The target is tRNA-m1A22 methylase from the Pseudomonas syringae group, an enzyme that methylates an adenine in transfer RNA. The site considered here spans helices, a stretch of strand and nearby loops, with both nonpolar and charged side chains.

Target sequence: MPTGARLADIGSDHGYLPVALMKRGVITAAVAGEVALTPFCAAERTVRENDLDQRIIVRLANGLAAIEPGDGITAVSICGMGGETIRDILDSGKARLNGRERLILQPNGGEQPLRVWLMENGYRIVCEEVLRENRFDYEIIIAEPEGPVT

Starting design, a 91-residue minibinder: SLRRFKFPLNEDDYGDDSDDEVAILVKKWLKRNKVKFDIDEEIESLAKRRLKVIEGILKFIKDNGVKKPIGWAFERDYKKRVVYLIIYVND

This is the structural model for those sequences.
């Protein structure tokens, strides 16, 4: 993720990712989007406990509706969901994207429909990684919008 | 195209004068149900009430014939001390 990025973390896990990236100086601002009560409250608590509530905004919203005009989002993360769910979030909300955002996706299975959607919608998969944690393998897909050839 | 409507939930007038069919339906439901949020309410209780409001709004819109996917968000503006409902419609 480029330095100075502005992240939208959709379905954030307690807000841990945007807080961690902010502390490392990787991002300058973030939105954490939550659709359910318990994750929303947990993310709010994490952000306040780290004194980042002026730079990380937690929004109760469905999918990419968490992203507002003027947020200046340069990267979108969607993690911890099935690949078909991630695809549906991206497809239903793609109009909220300006076509320049890097996508950081961690599907819990069902990756093929997500890969197909990415390629059909003008994204290039630039990296795929498998991480092991405990007994489970996790796949990370990083995709970029295809740009004009210079 | 993406259409965006923003409704302040601290007053009875709900702010938006749009002629759009979705905005009219949202405002009608808000007025009918006298929706008003105080930004100083306890966060968990406030979030629970907001989820009930959006559930009701989405059902009302669907019952009135709107089949389009609806995006929604709630925004708290601590400077203006207002809770907003934001509705997105993508054609």
């Amino acid at each position: 993720m480029p330095t100075g990025a502005r992240l939208a973390d959709i379905g954030s896990d307690h807000g841990y990712l945007p807080v961690a990236l902010m502390k490392r100086g990787v991002i300058t601002a973030a939105v954490a989007g939550e659709v359910a009560l318990t994750p929303f409250c947990a993310a709010e608590r994490t952000v306040r406990e780290n004194d980042l509530d002026q730079r990380i905004i937690v929004r109760l919203a469905n999918g990419l509706a968490a992203i507002e005009p003027g947020d200046g989002i340069t990267a979108v993360s969607i993690c911890g969901m099935g690949g078909e769910t991630i695809r549906d979030i991206l497809d239903s909300g793609k109009a909220r994207l300006n076509g320049r955002e890097r996508l950081i996706l961690q599907p819990n299975g069902g990756e093929q429909p997500l890969r197909v959607w990415l390629m059909e919608n003008g994204y290039r998969i630039v990296c795929e990684e498998v991480l092991r944690e405990n007994r489970f393998d996790y796949e990370i897909i990083i995709a970029e919008p295809e740009g004009p050839v210079t | 195209s993406l259409r965006r409507f923003k409704f302040p939930l601290n007053e009875d007038d709900y702010g938006d004068d749009s002629d759009d069919e979705v905005a009219i339906l949202v405002k009608k439901w808000l007025k009918r149900n006298k929706v008003k949020f105080d930004i100083d309410e306890e966060i968990e209780s406030l979030a629970k009430r907001r989820l009930k409001v959006i559930e009701g709004i989405l059902k009302f819109i669907k019952d009135n014939g709107v089949k389009k996917p609806i995006g929604w968000a709630f925004e708290r503006d601590y400077k203006k001390r207002v809770v907003y409902l934001i509705i997105y419609v993508n054609d």

All structures and binding effects here are computed, not measured, and may be mistaken. Each round edits the running best, initially the starting design, which cannot be placed on the target with confidence. Residues belong to the binder unless marked as the target's.

Round 1 changes isoleucine 43 to lysine in helix 2 and tyrosine 88 to methionine in strand 3. Predicted binding is reduced. Neither design has a reliable placement, so contacts cannot explain the difference, and the starting design stays.

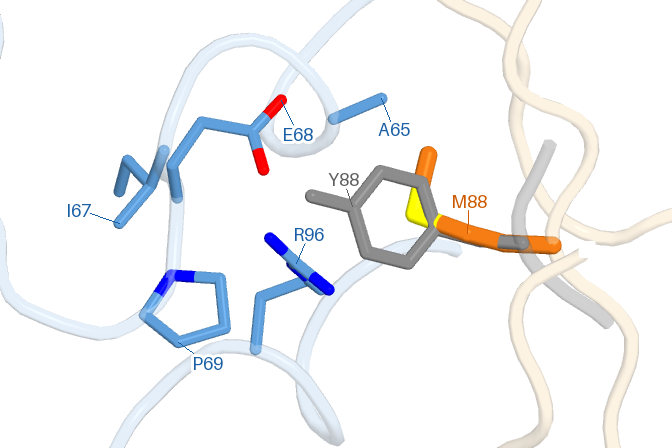
Tyrosine 88 to methionine near target Ala65, Glu68 and Arg96, with the old side chain gray, the new one orange and target residues blue. Only one of the repeated predictions is pictured each time, with dashes for its possible hydrogen bonds; the text counts only contacts that most of the models share.

Round 2 changes alanine 73 to glycine in strand 2 and isoleucine 86 to tyrosine in strand 3. The pair is computed to be unfavorable and is dropped. Glycine tends to destabilize strands, but with the placement still uncertain, that explanation is a guess.

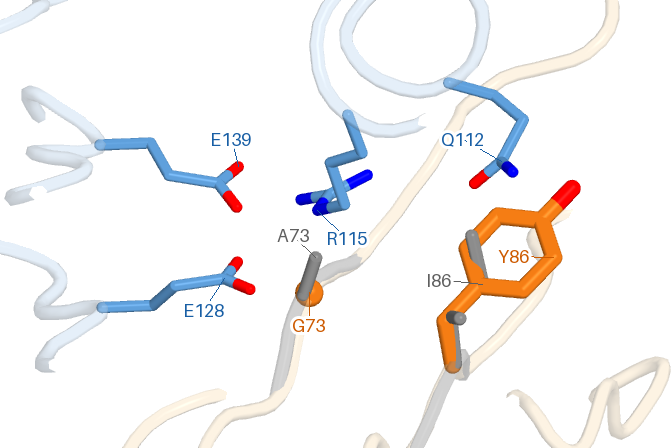
Alanine 73 to glycine and isoleucine 86 to tyrosine, with the old binder overlaid on the new pose near target Gln112, Arg115, Glu128 and Glu139.

In round 3, tryptophan 29 to phenylalanine in helix 1 accompanies isoleucine 86 to arginine. Predicted binding is improved, and both edits enter the running best, which now has a defined pose. Arg86 lies against target Glu68 and forms a salt bridge with it, which neither isoleucine nor tyrosine could do. Phe29 makes no consistent contact, so arginine is the likelier cause, though it is not tested alone.

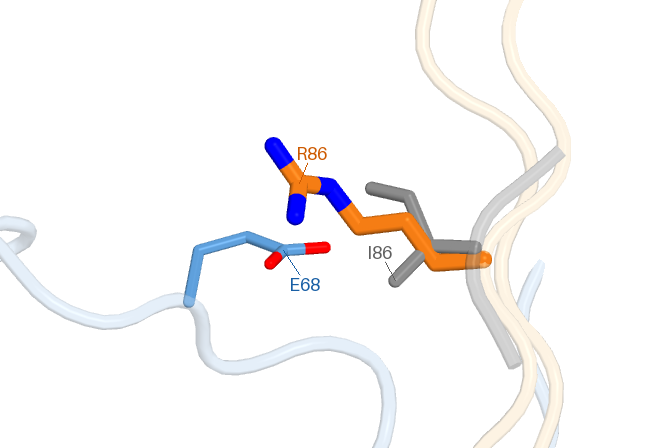
Isoleucine 86 to arginine, beside target Glu68.

Round 4 tries isoleucine 43 to asparagine with alanine 73 to isoleucine. Predicted binding is greatly reduced, and neither is kept. In the running best, Ile43 grazes the target helix carrying Phe40 and Glu44, while Ala73 nestles against target Ala61 and Ala65. The variant loses its defined pose, perhaps because branched isoleucine overfills a space suited to a methyl group.

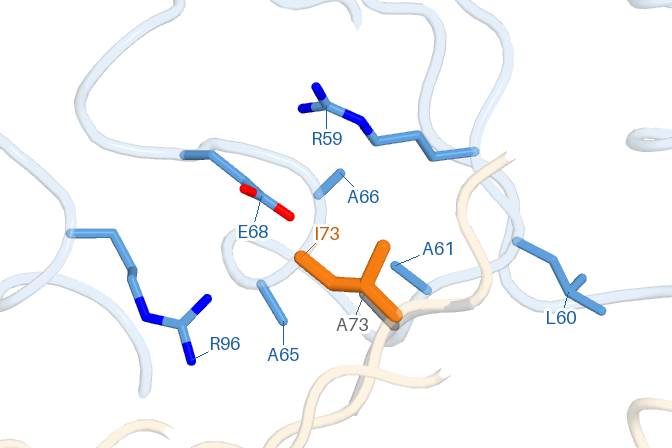
Alanine 73 to isoleucine, with target Ala61, Ala65 and their neighbors.

Round 5, isoleucine 43 to leucine with alanine 73 to aspartate, is computed to be strongly unfavorable and is discarded. Again no reliable pose emerges. Leucine is a conservative replacement, so suspicion falls on aspartate, which would bury a charge against the target's nonpolar alanines.

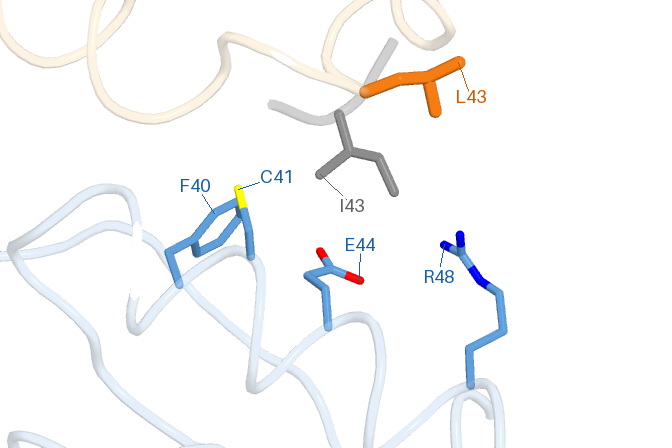
Isoleucine 43 to leucine, overlaid on the earlier pose beside target Phe40, Cys41, Glu44 and Arg48.

Round 6 changes lysine 48 to glycine in helix 2 and alanine 73 to leucine. Predicted binding is sharply reduced, and the running best stands. The placement becomes uncertain: glycine removes a side chain that rests on target Leu37 and may loosen the helix, while leucine may crowd the space around position 73. Either could be responsible.

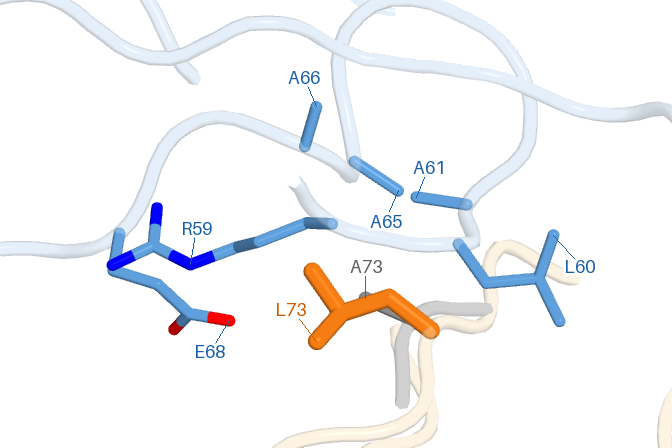
Alanine 73 to leucine, overlaid on the earlier pose near target Leu60, Ala61 and Ala65.

Round 7 makes two edits in helix 2, glutamate 44 to tryptophan and leucine 51 to lysine. They are computed to be highly unfavorable and are left behind. Glu44 touches target Cys41, and Leu51 sits among target Ala36, Leu37 and Leu60. A bulky ring at the first spot, or a charge in the greasy patch at the second, could explain why the variant finds no dependable pose.

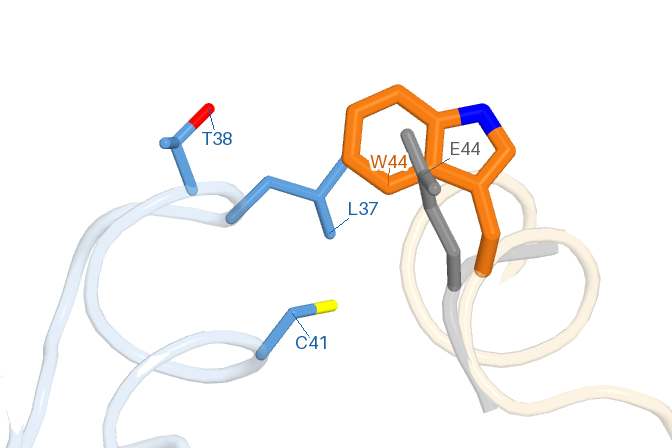
Glutamate 44 to tryptophan, near target Leu37, Thr38 and Cys41.

Round 8 pairs proline 8 to valine in strand 1 with isoleucine 43 to threonine. Predicted binding is improved, and both carry forward. Where isoleucine only brushes the target, Thr43 rests against target Glu44 and hydrogen-bonds to it, a good use for a small hydroxyl-bearing side chain. Position 8 makes no lasting contact either way, though valine may regularize the strand. Elsewhere, Glu75 gains a salt bridge to target Arg59 and Arg4 escapes the like charge of target Arg96, while Arg76 loses its bridge to target Glu44.

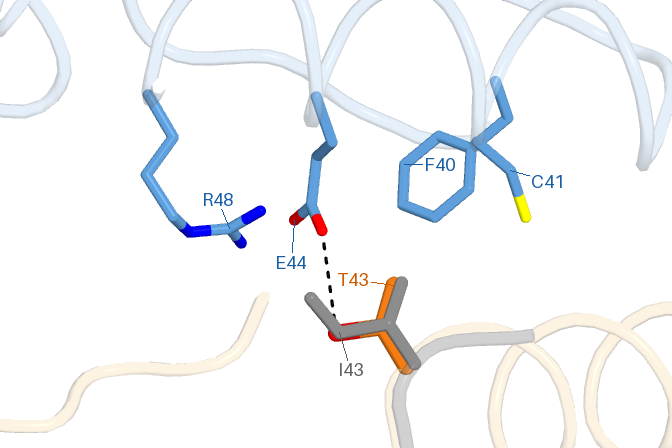
Isoleucine 43 to threonine, with target Phe40, Cys41, Glu44 and Arg48.

Round 9 combines arginine 4 to leucine in strand 1 with isoleucine 70 to glutamine and tryptophan 72 to leucine in strand 2. Predicted binding is greatly reduced, and all are dropped. Arg4 only skims target Pro69, but Ile70 and Trp72 make backbone hydrogen bonds to target Asn62, and Trp72 also covers target Val35, Leu60 and Ala61. Leucine cannot match that broad ring, a plausible but unisolated reason for the loss of a clear pose.

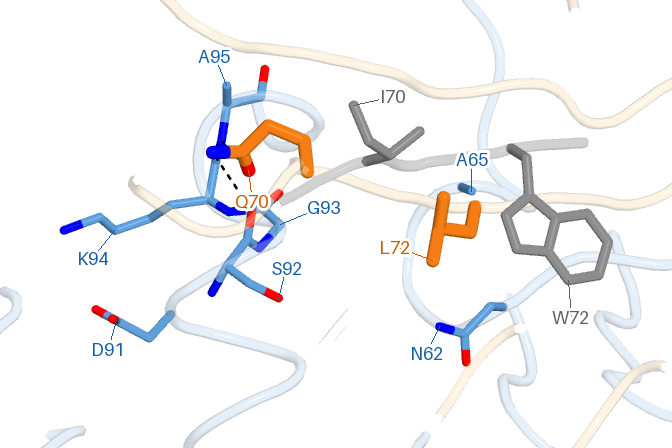
Tryptophan 72 to leucine and isoleucine 70 to glutamine, with target residues including Asn62, Ala65 and Ser92.

Round 10, glutamate 44 to aspartate with leucine 51 to phenylalanine, is computed to be strongly unfavorable, so the running best holds. The variant cannot be placed reliably. Shorter aspartate may fall short of target Cys41, or a rigid ring may fit poorly where Leu51 meets target Leu37 and Leu60. Preserving charge and hydrophobicity is apparently not enough here.

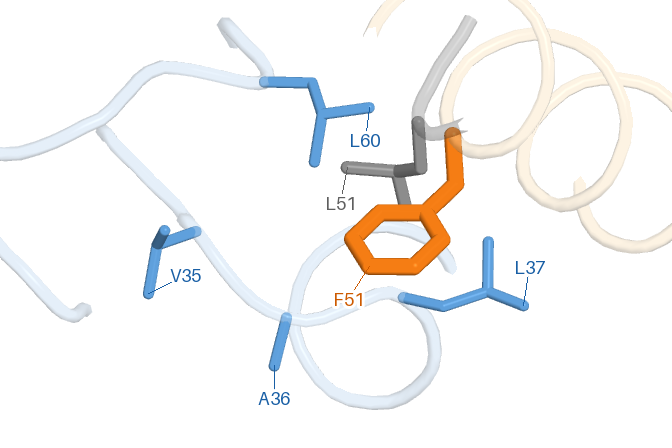
Leucine 51 to phenylalanine, near target Val35, Ala36, Leu37 and Leu60.

Round 11 changes arginine 50 to serine in helix 2 and phenylalanine 74 to methionine in strand 2. Predicted binding is essentially unchanged, and neither is adopted. Both positions give up close packing against target Leu60, but the backbone hydrogen bond from position 74 to that residue survives, and Glu75 settles against target Arg59. The lost packing may be minor or compensated.

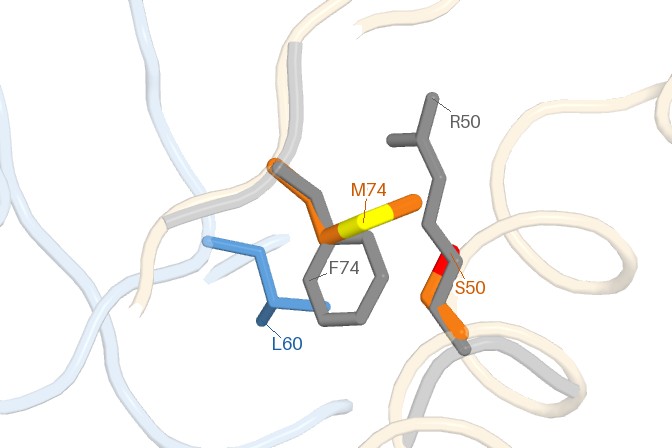
Phenylalanine 74 to methionine and arginine 50 to serine, around target Leu60.

In round 12, helix 2 receives leucine 46 to phenylalanine and arginine 50 to alanine. The pair is computed to be favorable and joins the running best. Leu46 has no stable contact, whereas Phe46 meets target Phe40, an aromatic pairing that may outweigh the weaker touch of Ala50 on target Leu60. Thr43 also closes on target Cys41, Glu75 leans on target Arg59, and Arg76 regains its salt bridge with target Glu44.

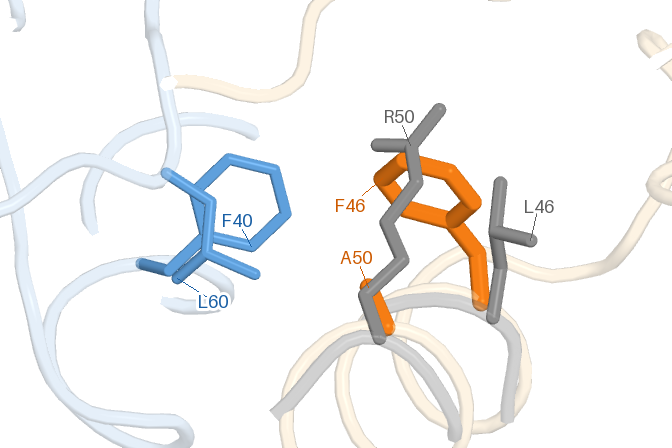
Arginine 50 to alanine and leucine 46 to phenylalanine, with target Phe40 and Leu60.

Round 13 brings lysine 6 to glutamine in strand 1, isoleucine 39 to valine in a loop, and proline 69 to aspartate in strand 2. Predicted binding is improved, and all three are kept. None of the old residues has a persistent contact, and of the new ones only Asp69 brushes the target, at Ser92. The benefit may be indirect: Arg4 gains a salt bridge to target Glu68, although Arg86 now sits near the like charge of target Arg59.

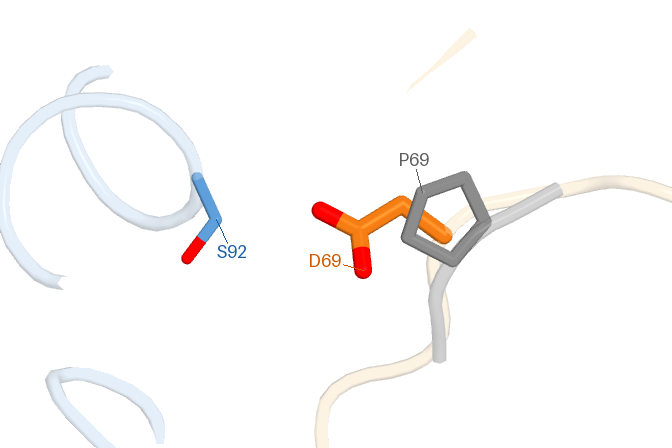
Proline 69 to aspartate, near target Ser92.

Round 14 changes aspartate 19 to leucine in a loop, phenylalanine 29 to tryptophan, and valine 82 to isoleucine in strand 3. Predicted binding is about unchanged, and the running best stays. None of these positions engages the target steadily, before or after.

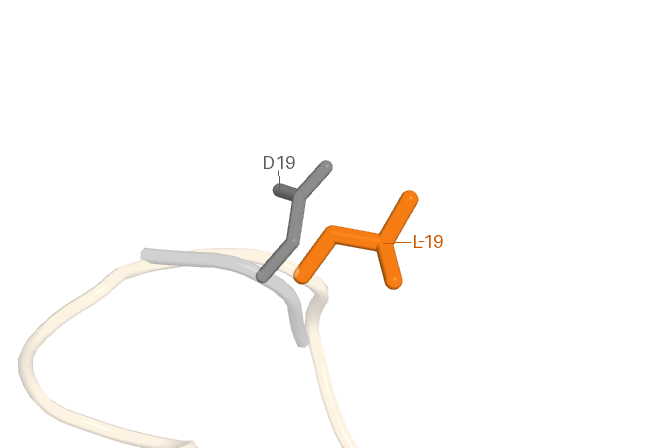
Aspartate 19 to leucine, with no target residue close enough to draw.

Round 15 takes just aspartate 19 to leucine and phenylalanine 29 to tryptophan. The pair is computed to be roughly neutral and is not kept. Both remain off the interface. That tryptophan can return without evident cost supports Arg86 as the useful edit in round 3.

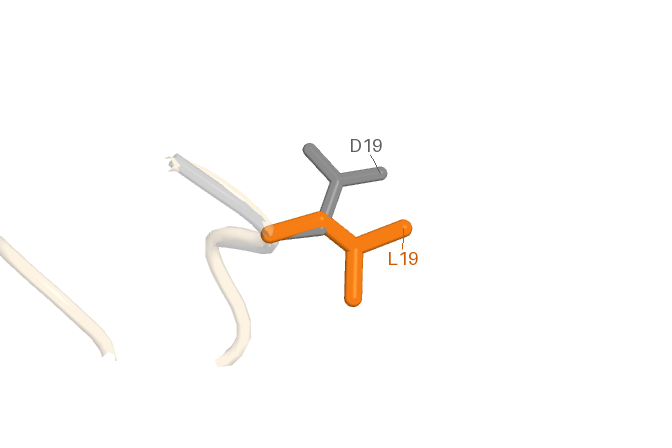
Aspartate 19 to leucine, with no target residue in range.

Round 16 tries two loop edits, aspartate 16 to asparagine and aspartate 19 to leucine. Predicted binding is effectively unchanged, so both aspartates stay. Neither position holds a target contact in either design, and their charges seem to matter little.

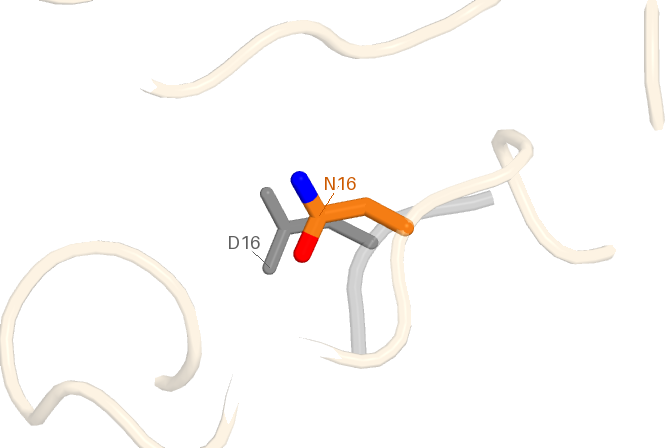
Aspartate 16 to asparagine, with no target residue near enough to show.

Round 17 changes alanine 47 to valine in helix 2 and phenylalanine 74 to leucine. Predicted binding is reduced, and the pair is dropped. Ala47 touches target Phe40, and Val47 also reaches target Leu37 and Leu60. However, Thr43 loses its packing with target Cys41 and Glu44, and the binder's Glu44 leaves target Cys41, suggesting that valine props the helix away. Leu74 keeps the backbone bond to target Leu60 but loses the packing, a loss tolerated in round 11.

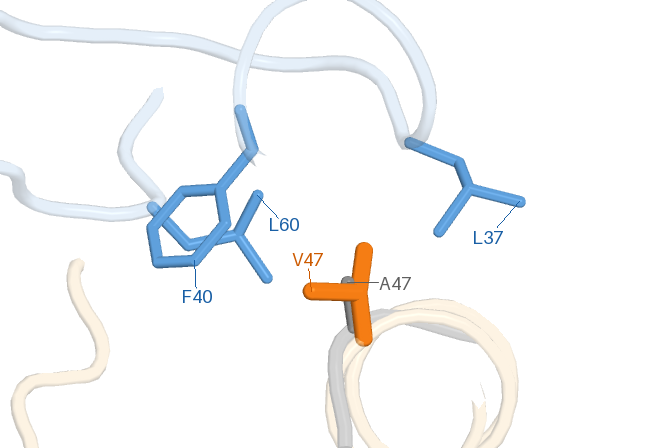
Alanine 47 to valine, among target Leu37, Phe40 and Leu60.

The best design overall comes from round 13 and carries the edits of rounds 3, 8, 12 and 13. Its predicted binding is greatly improved over the start, and its interface is modelled with confidence.

Final sequence: SLRRFQFVLNEDDYGDDSDDEVAILVKKFLKRNKVKFDVDEETESFAKRALKVIEGILKFIKDNGVKKDIGWAFERDYKKRVVYLRIYVND

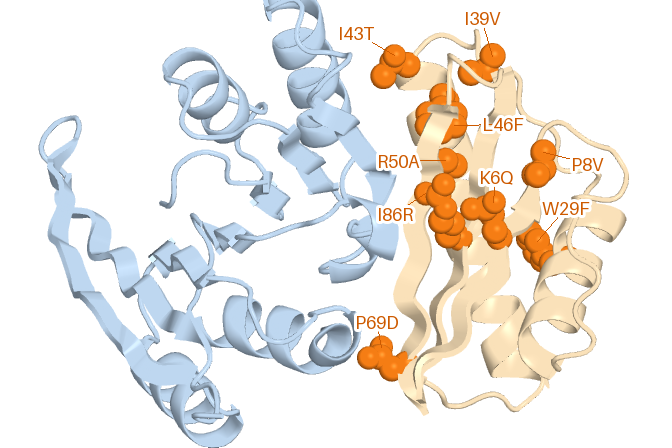
The final complex, with the target pale blue, the binder pale orange and side chains that differ from the start as orange spheres.

Against this target, the predictions favor a strand that pairs with the backbone of target Leu60 and Asn62, carrying a broad aromatic at position 72, alanine at 73 and a backbone hydrogen bond from 74. Alongside it they favor a close-fitting helix: a small hydrogen-bonding Thr43 for target Glu44, aromatic Phe46 and compact Ala47 for target Phe40, the binder's Glu44 reaching target Cys41, and Lys48 and aliphatic Leu51 against target Leu37.

Around this core, the models favor complementary charges, with Arg4 and Arg86 facing target Glu68, Glu75 facing target Arg59, and Arg76 facing target Glu44. Leu2 and Tyr88 add packing against target Arg96. The changes to avoid, all inferred from combined edits, are replacing Ala73, shrinking Trp72, putting glycine at 48, adding bulk at 47, resizing the binder's Glu44, and placing a charge or ring at 51. Edits at positions 16, 19 and 82, away from the interface, bring no predicted gain.